Reading a nanobody interface on an RRM domain, one step at a time

The surface that the binder covers is a patch where two helices run into the loops that follow them. It is mixed in character: glutamines and an alanine on one helix, a glutamate and a leucine on the other, and beside them a loop with serine, leucines and a proline. A binder here needs greasy side chains for the leucines and alanine, and polar groups that can reach exposed backbone.

The target is an RRM domain-containing protein from Pentapetalae, a large group of flowering plants, and the sequence shown may be one domain of it. RRM domains are best known for binding RNA. The binder is a nanobody, which makes contact mainly through its three CDR loops. Nothing here was tested at the bench: the structures and the effects on binding all come from computer predictions.

Target sequence: MFDADLAIDCLLQEQAEKPVDGGPCSTLFIANLGPNCTEDELKQALSQYPGFNMLILRAKSGMPVAFADFEEIEQANKVMEELQGSLLPSSDRGGMHIEYARSKMRKR
Starting nanobody: QVQLQESGGGLVQAGGSLRLSCAASGSISSSDEITWYRQAPGKQREWVATMYRRGLLTYASSVEGRFTLSRDNAKNTVYLQMNSLKPEDTAVYYCNLLRGKEHYWGQGTQVTVSS

The two are predicted to dock like this:
């Protein structure tokens, strides 16, 4: 059984512990999300791009964050370039901050 | 550096239509992301619609089916066509342009819908 809360906890731990210069990854870390950010609005924006595989959103905190997985690094790079700073319906100041995740999202 | 100007607001009866324009001082590129917001006095700013750089158009549920985004490349202008207007649509409407990492805001245009 997939446990999204456990998966995002593991990804967040890696994001905090690994060096920022870890290189490209086909999983993206997305921050600066509005407090009412929804999975649907993120999926809608991400689904414009090929290779979008899966999204995990921690929406329970006042500072939601997400990890978005792509099939290939080049696909993730395009998203990071084009959606950097994009406003979502829920954005209240500025837009999304997108960087490489420090670990690739694992499907089980 | 980019100056945005909204126009096309005004007073209209319920059921009427208005077309808002968002024009940039230089040009509006297909790479730009345009978002419309509105704010009524004493209320939080409300997202209305977004035109993403890849052409996806998204709308708030409160306006979907009544409002339509479009672009006129020859005039370097993005439009918000507002049909079937309701008193609840009364607000100052703002456009936001995202270019690269920078956001630019216009000063807003007033839309007033009388019952």
């Amino acid at each position: 059984m997939f446990d999204a809360d456990l998966a995002i906890d593991c990804l967040l731990q890696e994001q905090a512990e690994k060096p920022v210069d870890g290189g490209p990854c086909s999983t993206l870390f997305i921050a600066n999300l509005g407090p009412n950010c929804t999975e649907d609005e993120l999926k809608q924006a991400l689904s414009q791009y090929p290779g979008f595989n899966m999204l995990i959103l921690r929406a329970k905190s006042g500072m939601p964050v997400a990890f978005a997985d792509f099939e290939e690094i080049e696909q993730a790079n395009k998203v990071m370039e084009e959606l950097q700073g994009s406003l979502l319906p829920s954005s209240d100041r500025g837009g999304m901050h997108i960087e490489y995740a420090r670990s690739k999202m694992r499907k089980r | 550096q980019v100056q945005l100007q909204e126009s096309g607001g005004g007073l209209v009866q319920a059921g009427g239509s208005l077309r808002l324009s968002c024009a940039a001082s230089g040009s509006i590129s297909s790479s730009d992301e345009i978002t419309w917001y509105r704010q009524a006095p004493g209320k939080q700013r409300e997202w209305v619609a977004t035109m993403y750089r890849r052409g996806l158009l998204t709308y708030a549920s409160s306006v979907e089916g009544r409002f339509t985004l479009s672009r006129d490349n020859a005039k370097n202008t993005v439009y918000l066509q507002m049909n079937s207007l309701k008193p609840e649509d009364t607000a100052v409407y703002y456009c936001n342009l995202l270019r690269g990492k920078e956001h630019y805001w216009g000063q807003g245009t007033q839309v007033t819908v009388s019952s």

Numbers count straight along each chain as shown, not by an antibody numbering scheme. In the starting design, E33 in CDR1 hydrogen-bonds to the target's S86 and to the backbone of L87. In CDR2, Y52 touches A45 and Q48, R54 forms a salt bridge with E82, and L56 rests on Q44 and Q48. In CDR3, H103 reaches the backbone of G85 and touches L87. Framework residue W47 sits against P89. Each step below alters the current lead, which at first is this design.

What happens if three CDR2 residues change together, R53Y/R54H/L56F? The combination is predicted to be strongly damaging, so the starting design remains the current lead. The model no longer places the binder with confidence. Before the change, R53 touches E82, R54 pairs with that same glutamate, and L56 covers Q44 and Q48. Losing arginine's firm positive charge beside E82 may contribute, but the step cannot separate the three substitutions.

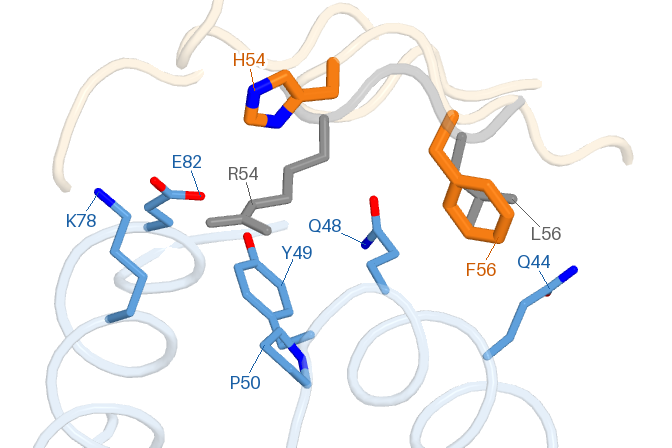
Close-up of R54H and L56F laid onto the starting design's pose, with old side chains in gray, new ones in orange and target residues, including Q48, Y49 and E82, in blue. In every panel, a dashed line is a polar contact in that particular model; the text goes by what most predictions agree on, which may be fewer bonds.

What does E33Q/L56I do, pairing a CDR1 substitution with one in CDR2? It is a much poorer predicted binder, and the current lead stays. E33 gives up its negative charge for a neutral amide of similar size, while L56 becomes an isomer with its branch in a different place. No trustworthy pose remains to show which contacts survive, so the contacts do not explain the result or assign blame.

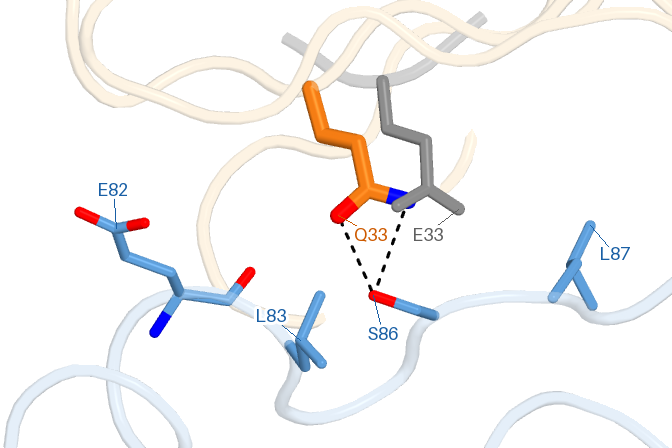
Close-up of E33Q near the target's S86 and L87.

What if E33Q comes instead with Y52F in CDR2 and H103Q in CDR3? This trio is predicted to bind more tightly and becomes the current lead. The binder shifts on the target. Q33 keeps the hydrogen bond to the backbone of L87 but not the one to S86. F52 leaves Q48 and now touches A45, L83 and S86. Q103 still meets L87, without the earlier hydrogen bond to the backbone of G85. R53 gains hydrogen bonds to the backbones of E82 and Q84, while Y37 loses L87. Phenylalanine, which lacks tyrosine's hydroxyl, probably suits the greasy neighbors A45 and L83, though the gain belongs to the trio as a whole.

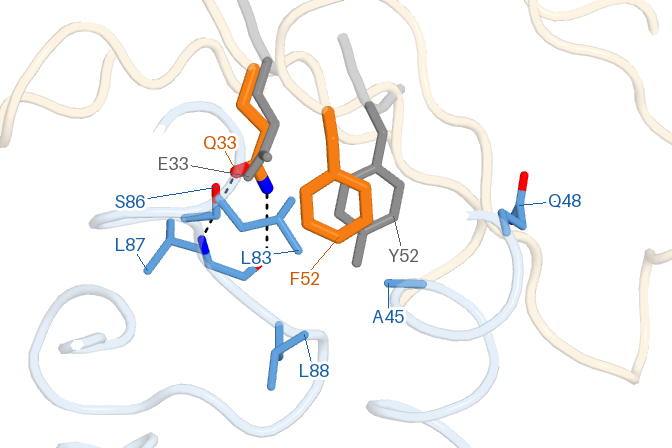
Close-up of Y52F and E33Q near the target's A45, L83, S86 and L87.

How does the current lead respond to F52Q/T58L, both in CDR2? Badly: the pair is predicted to be severely damaging and is not carried forward. F52 has been resting on A45, L83 and S86, and T58 on Q44 and A45; afterward there is no reliable pose. Glutamine puts a polar amide where an aromatic ring met L83, which is a likely problem, but T58L changes at the same time.

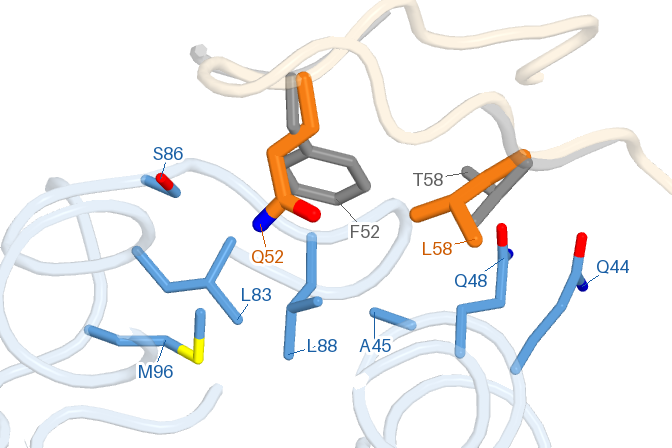
Close-up of F52Q and T58L laid onto the earlier design's pose, near the target's Q44, A45, L83 and S86.

What about Q33E/F52Y/R54T, which puts back two residues of the starting design and adds a new one? It is predicted to bind far more weakly, and the current lead holds. In that lead, Q33 bonds to the backbone of L87, F52 covers A45, L83 and S86, and R54 forms a salt bridge with E81 while touching E82. Threonine is shorter and uncharged, so it cannot replace that salt bridge. Still, E33 and Y52 both worked in the starting pose, so the damage may depend on the combination.

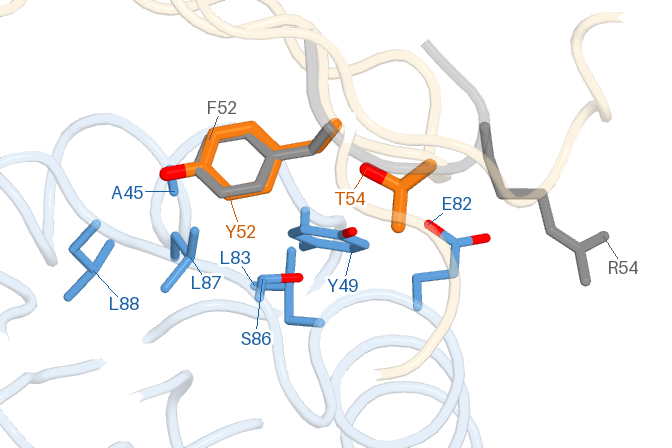
Close-up of F52Y and R54T laid onto the earlier design's pose, near the target's A45, E82, L83 and S86.

Can tyrosines serve at two polar positions, with a tyrosine removed nearby, as in Q33Y/R53Y/Y59L? The model says no by a wide margin: this is a far poorer predicted binder, and the lead is unchanged. Q33 and R53 both use their side chains to hydrogen-bond to target backbone, Q33 at L87 and R53 at E82 and Q84. Y59 bonds to Q44 through its own backbone. Tyrosine is bulkier than glutamine and lacks arginine's charge, so it may not reproduce those polar contacts. The three effects remain entangled.

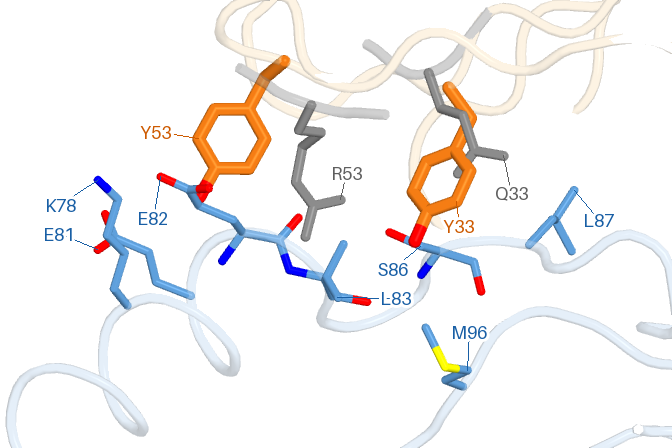
Close-up of Q33Y and R53Y laid onto the earlier design's pose, near the target's E82, S86 and L87.

What follows from R54K/Y59L/Q103N, where two of the substitutions keep the general character of the side chain? Again the prediction is heavily damaging, and the substitutions are dropped. R54K preserves positive charge near E81 and E82, and Q103N preserves an amide near L87 but shortens its reach. Y59 meets Q44 through its backbone, so that contact alone does not show why its side chain should matter. With no confident pose to inspect, the cause stays open.

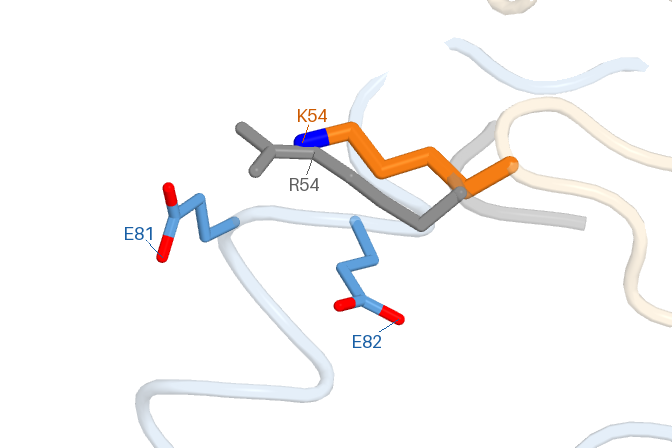
Close-up of R54K near the target's E81 and E82.

How does L56W/L57N fare, at neighboring CDR2 positions? It is predicted to be greatly damaging, and the current lead remains. L56 lies against A45, Q48 and Y49, whereas L57 offers a backbone hydrogen bond to Q48. Tryptophan is much larger than leucine and may not fit the space beside those residues. L57N could also contribute, and the failed pose cannot tell the two apart.

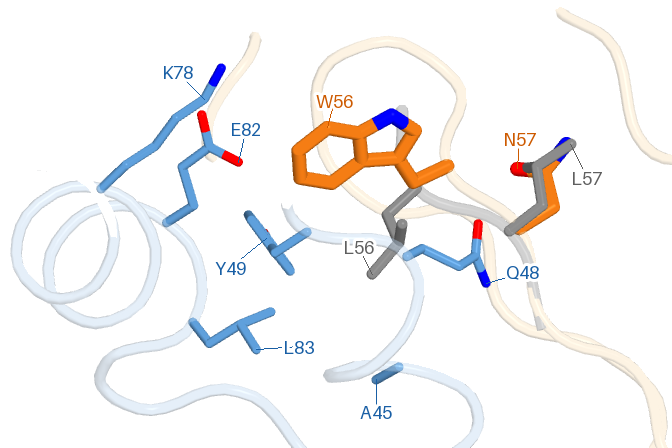
Close-up of L56W and L57N laid onto the earlier design's pose, near the target's A45, Q48 and Y49.

What does R54L/L56Y/L98V do, touching both CDR2 and CDR3? It is a markedly poorer predicted binder than the current lead, which stays. R54 loses the charge that pairs with E81, L56 becomes a larger aromatic beside A45, Q48 and Y49, and L98 is trimmed where it meets S86 and L87. The added bulk at 56 is one plausible cause, but the prediction yields no dependable interface and isolates none of the three.

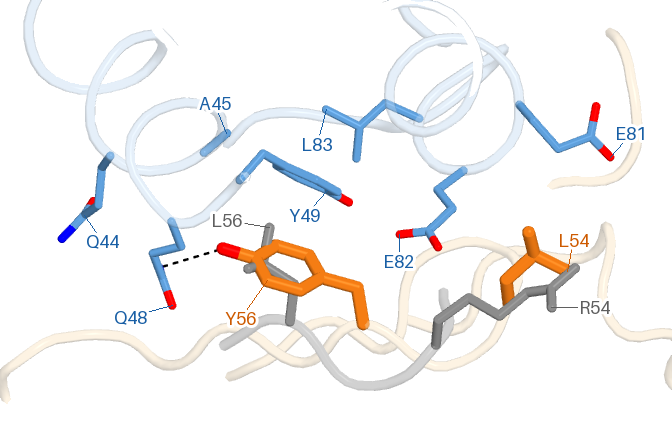
Close-up of L56Y and R54L near the target's A45, Q48, Y49 and E81.

Is the milder pair R54K/T58V acceptable? It is predicted to be damaging, though less drastically, and the lead does not change. This time the pose survives. K54 still touches E82 but no longer forms the salt bridge with E81; V58 keeps the contacts with Q44 and A45 that T58 had. The lost salt bridge is the visible difference, yet that alone does not prove it is the cause.

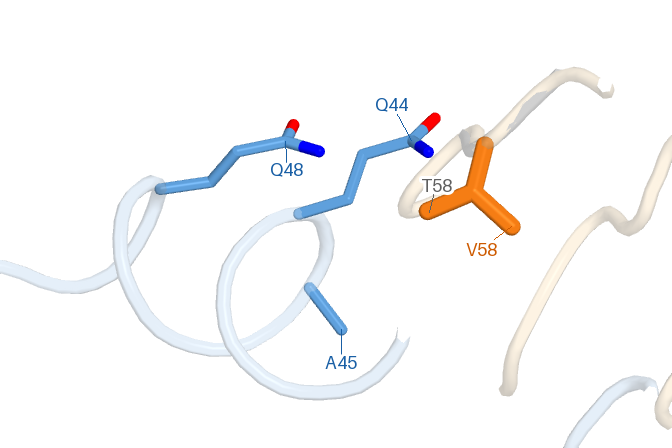
Close-up of T58V near the target's Q44, A45 and Q48.

What happens with F52Y/T58P/Y59F, all in CDR2? The combination is predicted to bind much more weakly, and none of it is kept. F52 has been covering A45, L83 and S86, T58 touching Q44 and A45, and Y59 bonding to Q44 through its backbone. Proline restricts the backbone, so P58 may disturb this stretch of the loop. That is an inference, since the new pose is unreliable.

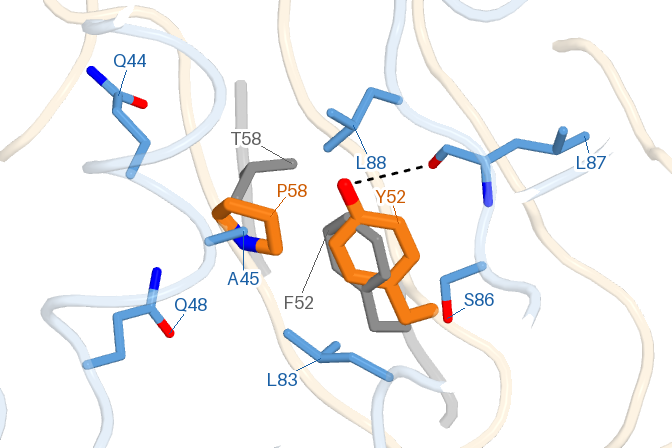
Close-up of F52Y and T58P near the target's Q44, A45, L83 and S86.

What does R54S/T58I do at two positions already altered in other ways? It is predicted to be tolerated, with binding about equal to the current lead, which is retained. S54 gives up the salt bridge with E81 but still touches E82. I58 keeps Q44 and A45 and adds P89. The extra greasy contact may offset the lost charge pairing, although the pair does not reveal each substitution's share.

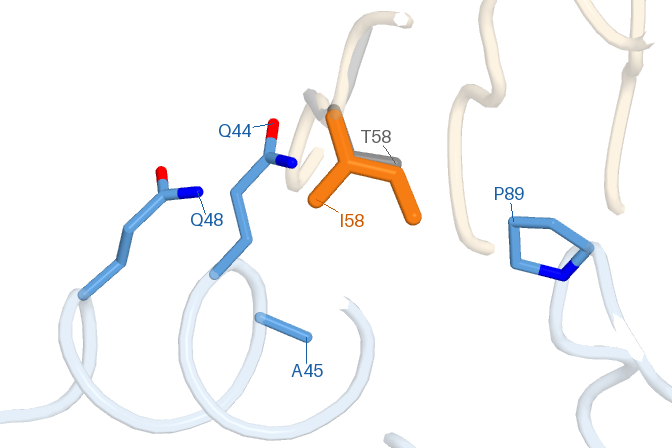
Close-up of T58I near the target's Q44, A45 and P89.

What if R54 loses its side chain altogether while L56 is trimmed, as in R54G/L56V? This pair is a better predicted binder and becomes the current lead. G54 makes only marginal contact with E82, and the salt bridge with E81 is gone. R53 also loses its hydrogen bond to the backbone of E82. V56, however, still rests on A45, Q48 and Y49. The smaller valine may suit this spot, but the listed contacts mostly shrink and do not fully explain the improvement.

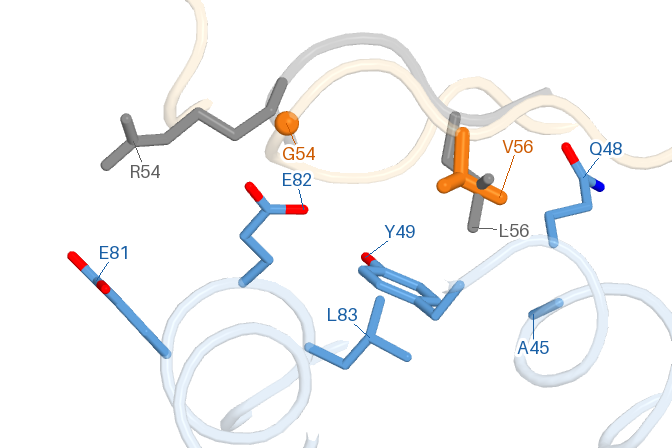
Close-up of L56V and R54G near the target's A45, Q48, Y49, E81 and E82.

How does this lead take T58S/L98D, one substitution in CDR2 and one in CDR3? Very poorly: the pair is predicted to be severely damaging, and the lead stands. T58 touches Q44 and A45, while L98 rests on S86 and L87. Aspartate puts a negative charge where a greasy side chain met L87, a likely mismatch. T58S is a smaller change, but its own effect is not isolated.

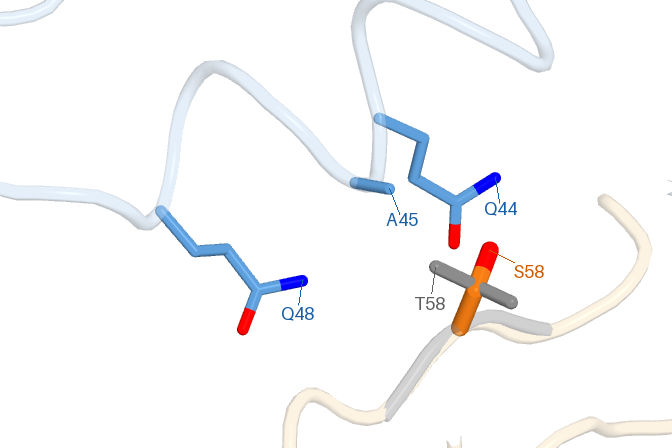
Close-up of T58S laid onto the earlier design's pose, near the target's Q44, A45 and Q48.

What about Q33I/V56L/Q103H, which brings back two earlier residues alongside a new isoleucine? It is predicted to bind far more weakly, so the current lead is kept. Q33 bonds to the backbone of L87 with its side chain, and isoleucine has no polar group with which to do that. L56 and H103 each appeared in an earlier lead, but they may not suit the present combination.

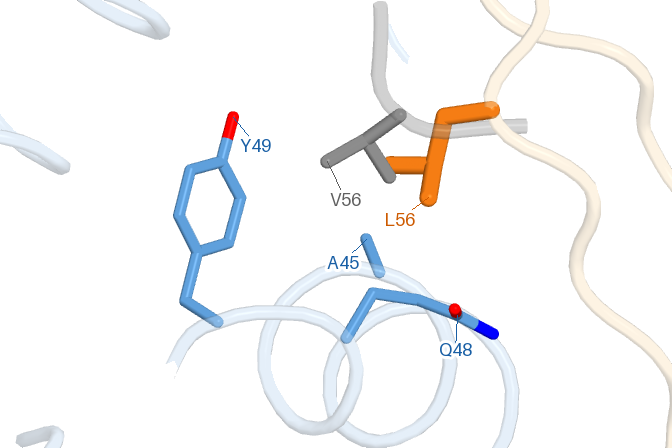
Close-up of V56L near the target's A45, Q48 and Y49.

Does the lead accept Y59P/L98T? No: this is a far poorer predicted binder, and the current lead is unchanged. Y59 makes a backbone hydrogen bond to Q44, and L98 covers S86 and L87. Threonine is smaller and more polar than leucine, so it probably covers L87 less well, while proline alters the backbone at 59. Either could be responsible.

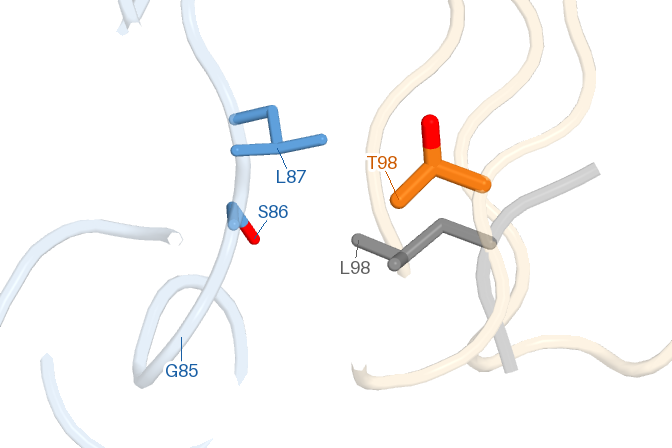
Close-up of L98T near the target's G85, S86 and L87.

The best design overall is therefore the one reached with R54G/L56V. It differs from the start by E33Q/Y52F/R54G/L56V/H103Q, has a confidently modelled interface, and is predicted to bind much more tightly than the starting design.

Final nanobody: QVQLQESGGGLVQAGGSLRLSCAASGSISSSDQITWYRQAPGKQREWVATMFRGGVLTYASSVEGRFTLSRDNAKNTVYLQMNSLKPEDTAVYYCNLLRGKEQYWGQGTQVTVSS

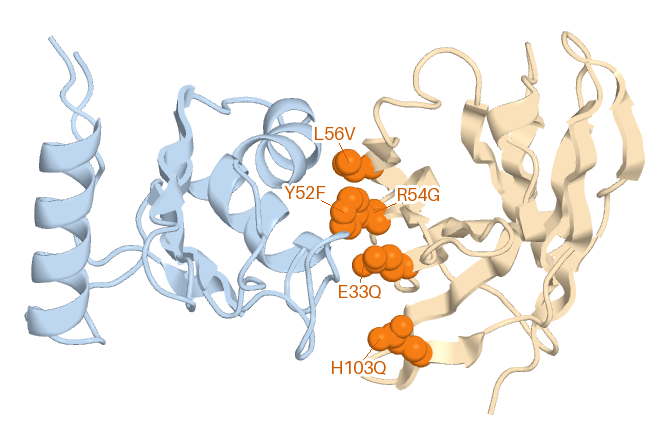
The whole final complex, with the target in pale blue, the binder in pale orange and the side chains that differ from the start as orange spheres.

What does this target want from a binder? The predictions favor a greasy center with a few well-placed polar contacts. At 52, phenylalanine fits among A45, L83, S86 and L88; glutamine and a return to tyrosine appear only in failed combinations. At 98, leucine covers S86 and L87, and every combination that replaces it with valine, aspartate or threonine fails. W47, never altered, lies against P89.

Position 33 favors a side chain that can hydrogen-bond to the backbone of L87. Glutamine does so in the final design and glutamate did at the start, whereas the combinations with tyrosine or isoleucine fail. R53 also appears worth keeping for its reach to the backbone of Q84 and its contact with E82. At 103, glutamine meets L87 in the final design, though its separate benefit is unproven.

Position 56 favors a compact greasy residue, with valine in the best design; combinations with phenylalanine, tyrosine or tryptophan all do badly. At 54, the salt bridge looks dispensable, since serine is tolerated and glycine improves the prediction, each with a partner substitution. Threonine at 58 is a sound default, with isoleucine a possible alternative. Residues 57 and 59 bond to Q48 and Q44 through their backbones, and every combination that alters either one fails, so both are best left alone.

The main things to avoid are polar or charged replacements at the greasy contacts, large aromatics at 56, and proline in the 58 to 59 stretch. Because substitutions were always made in groups, these are predicted tendencies, and testing them singly would be the natural next check.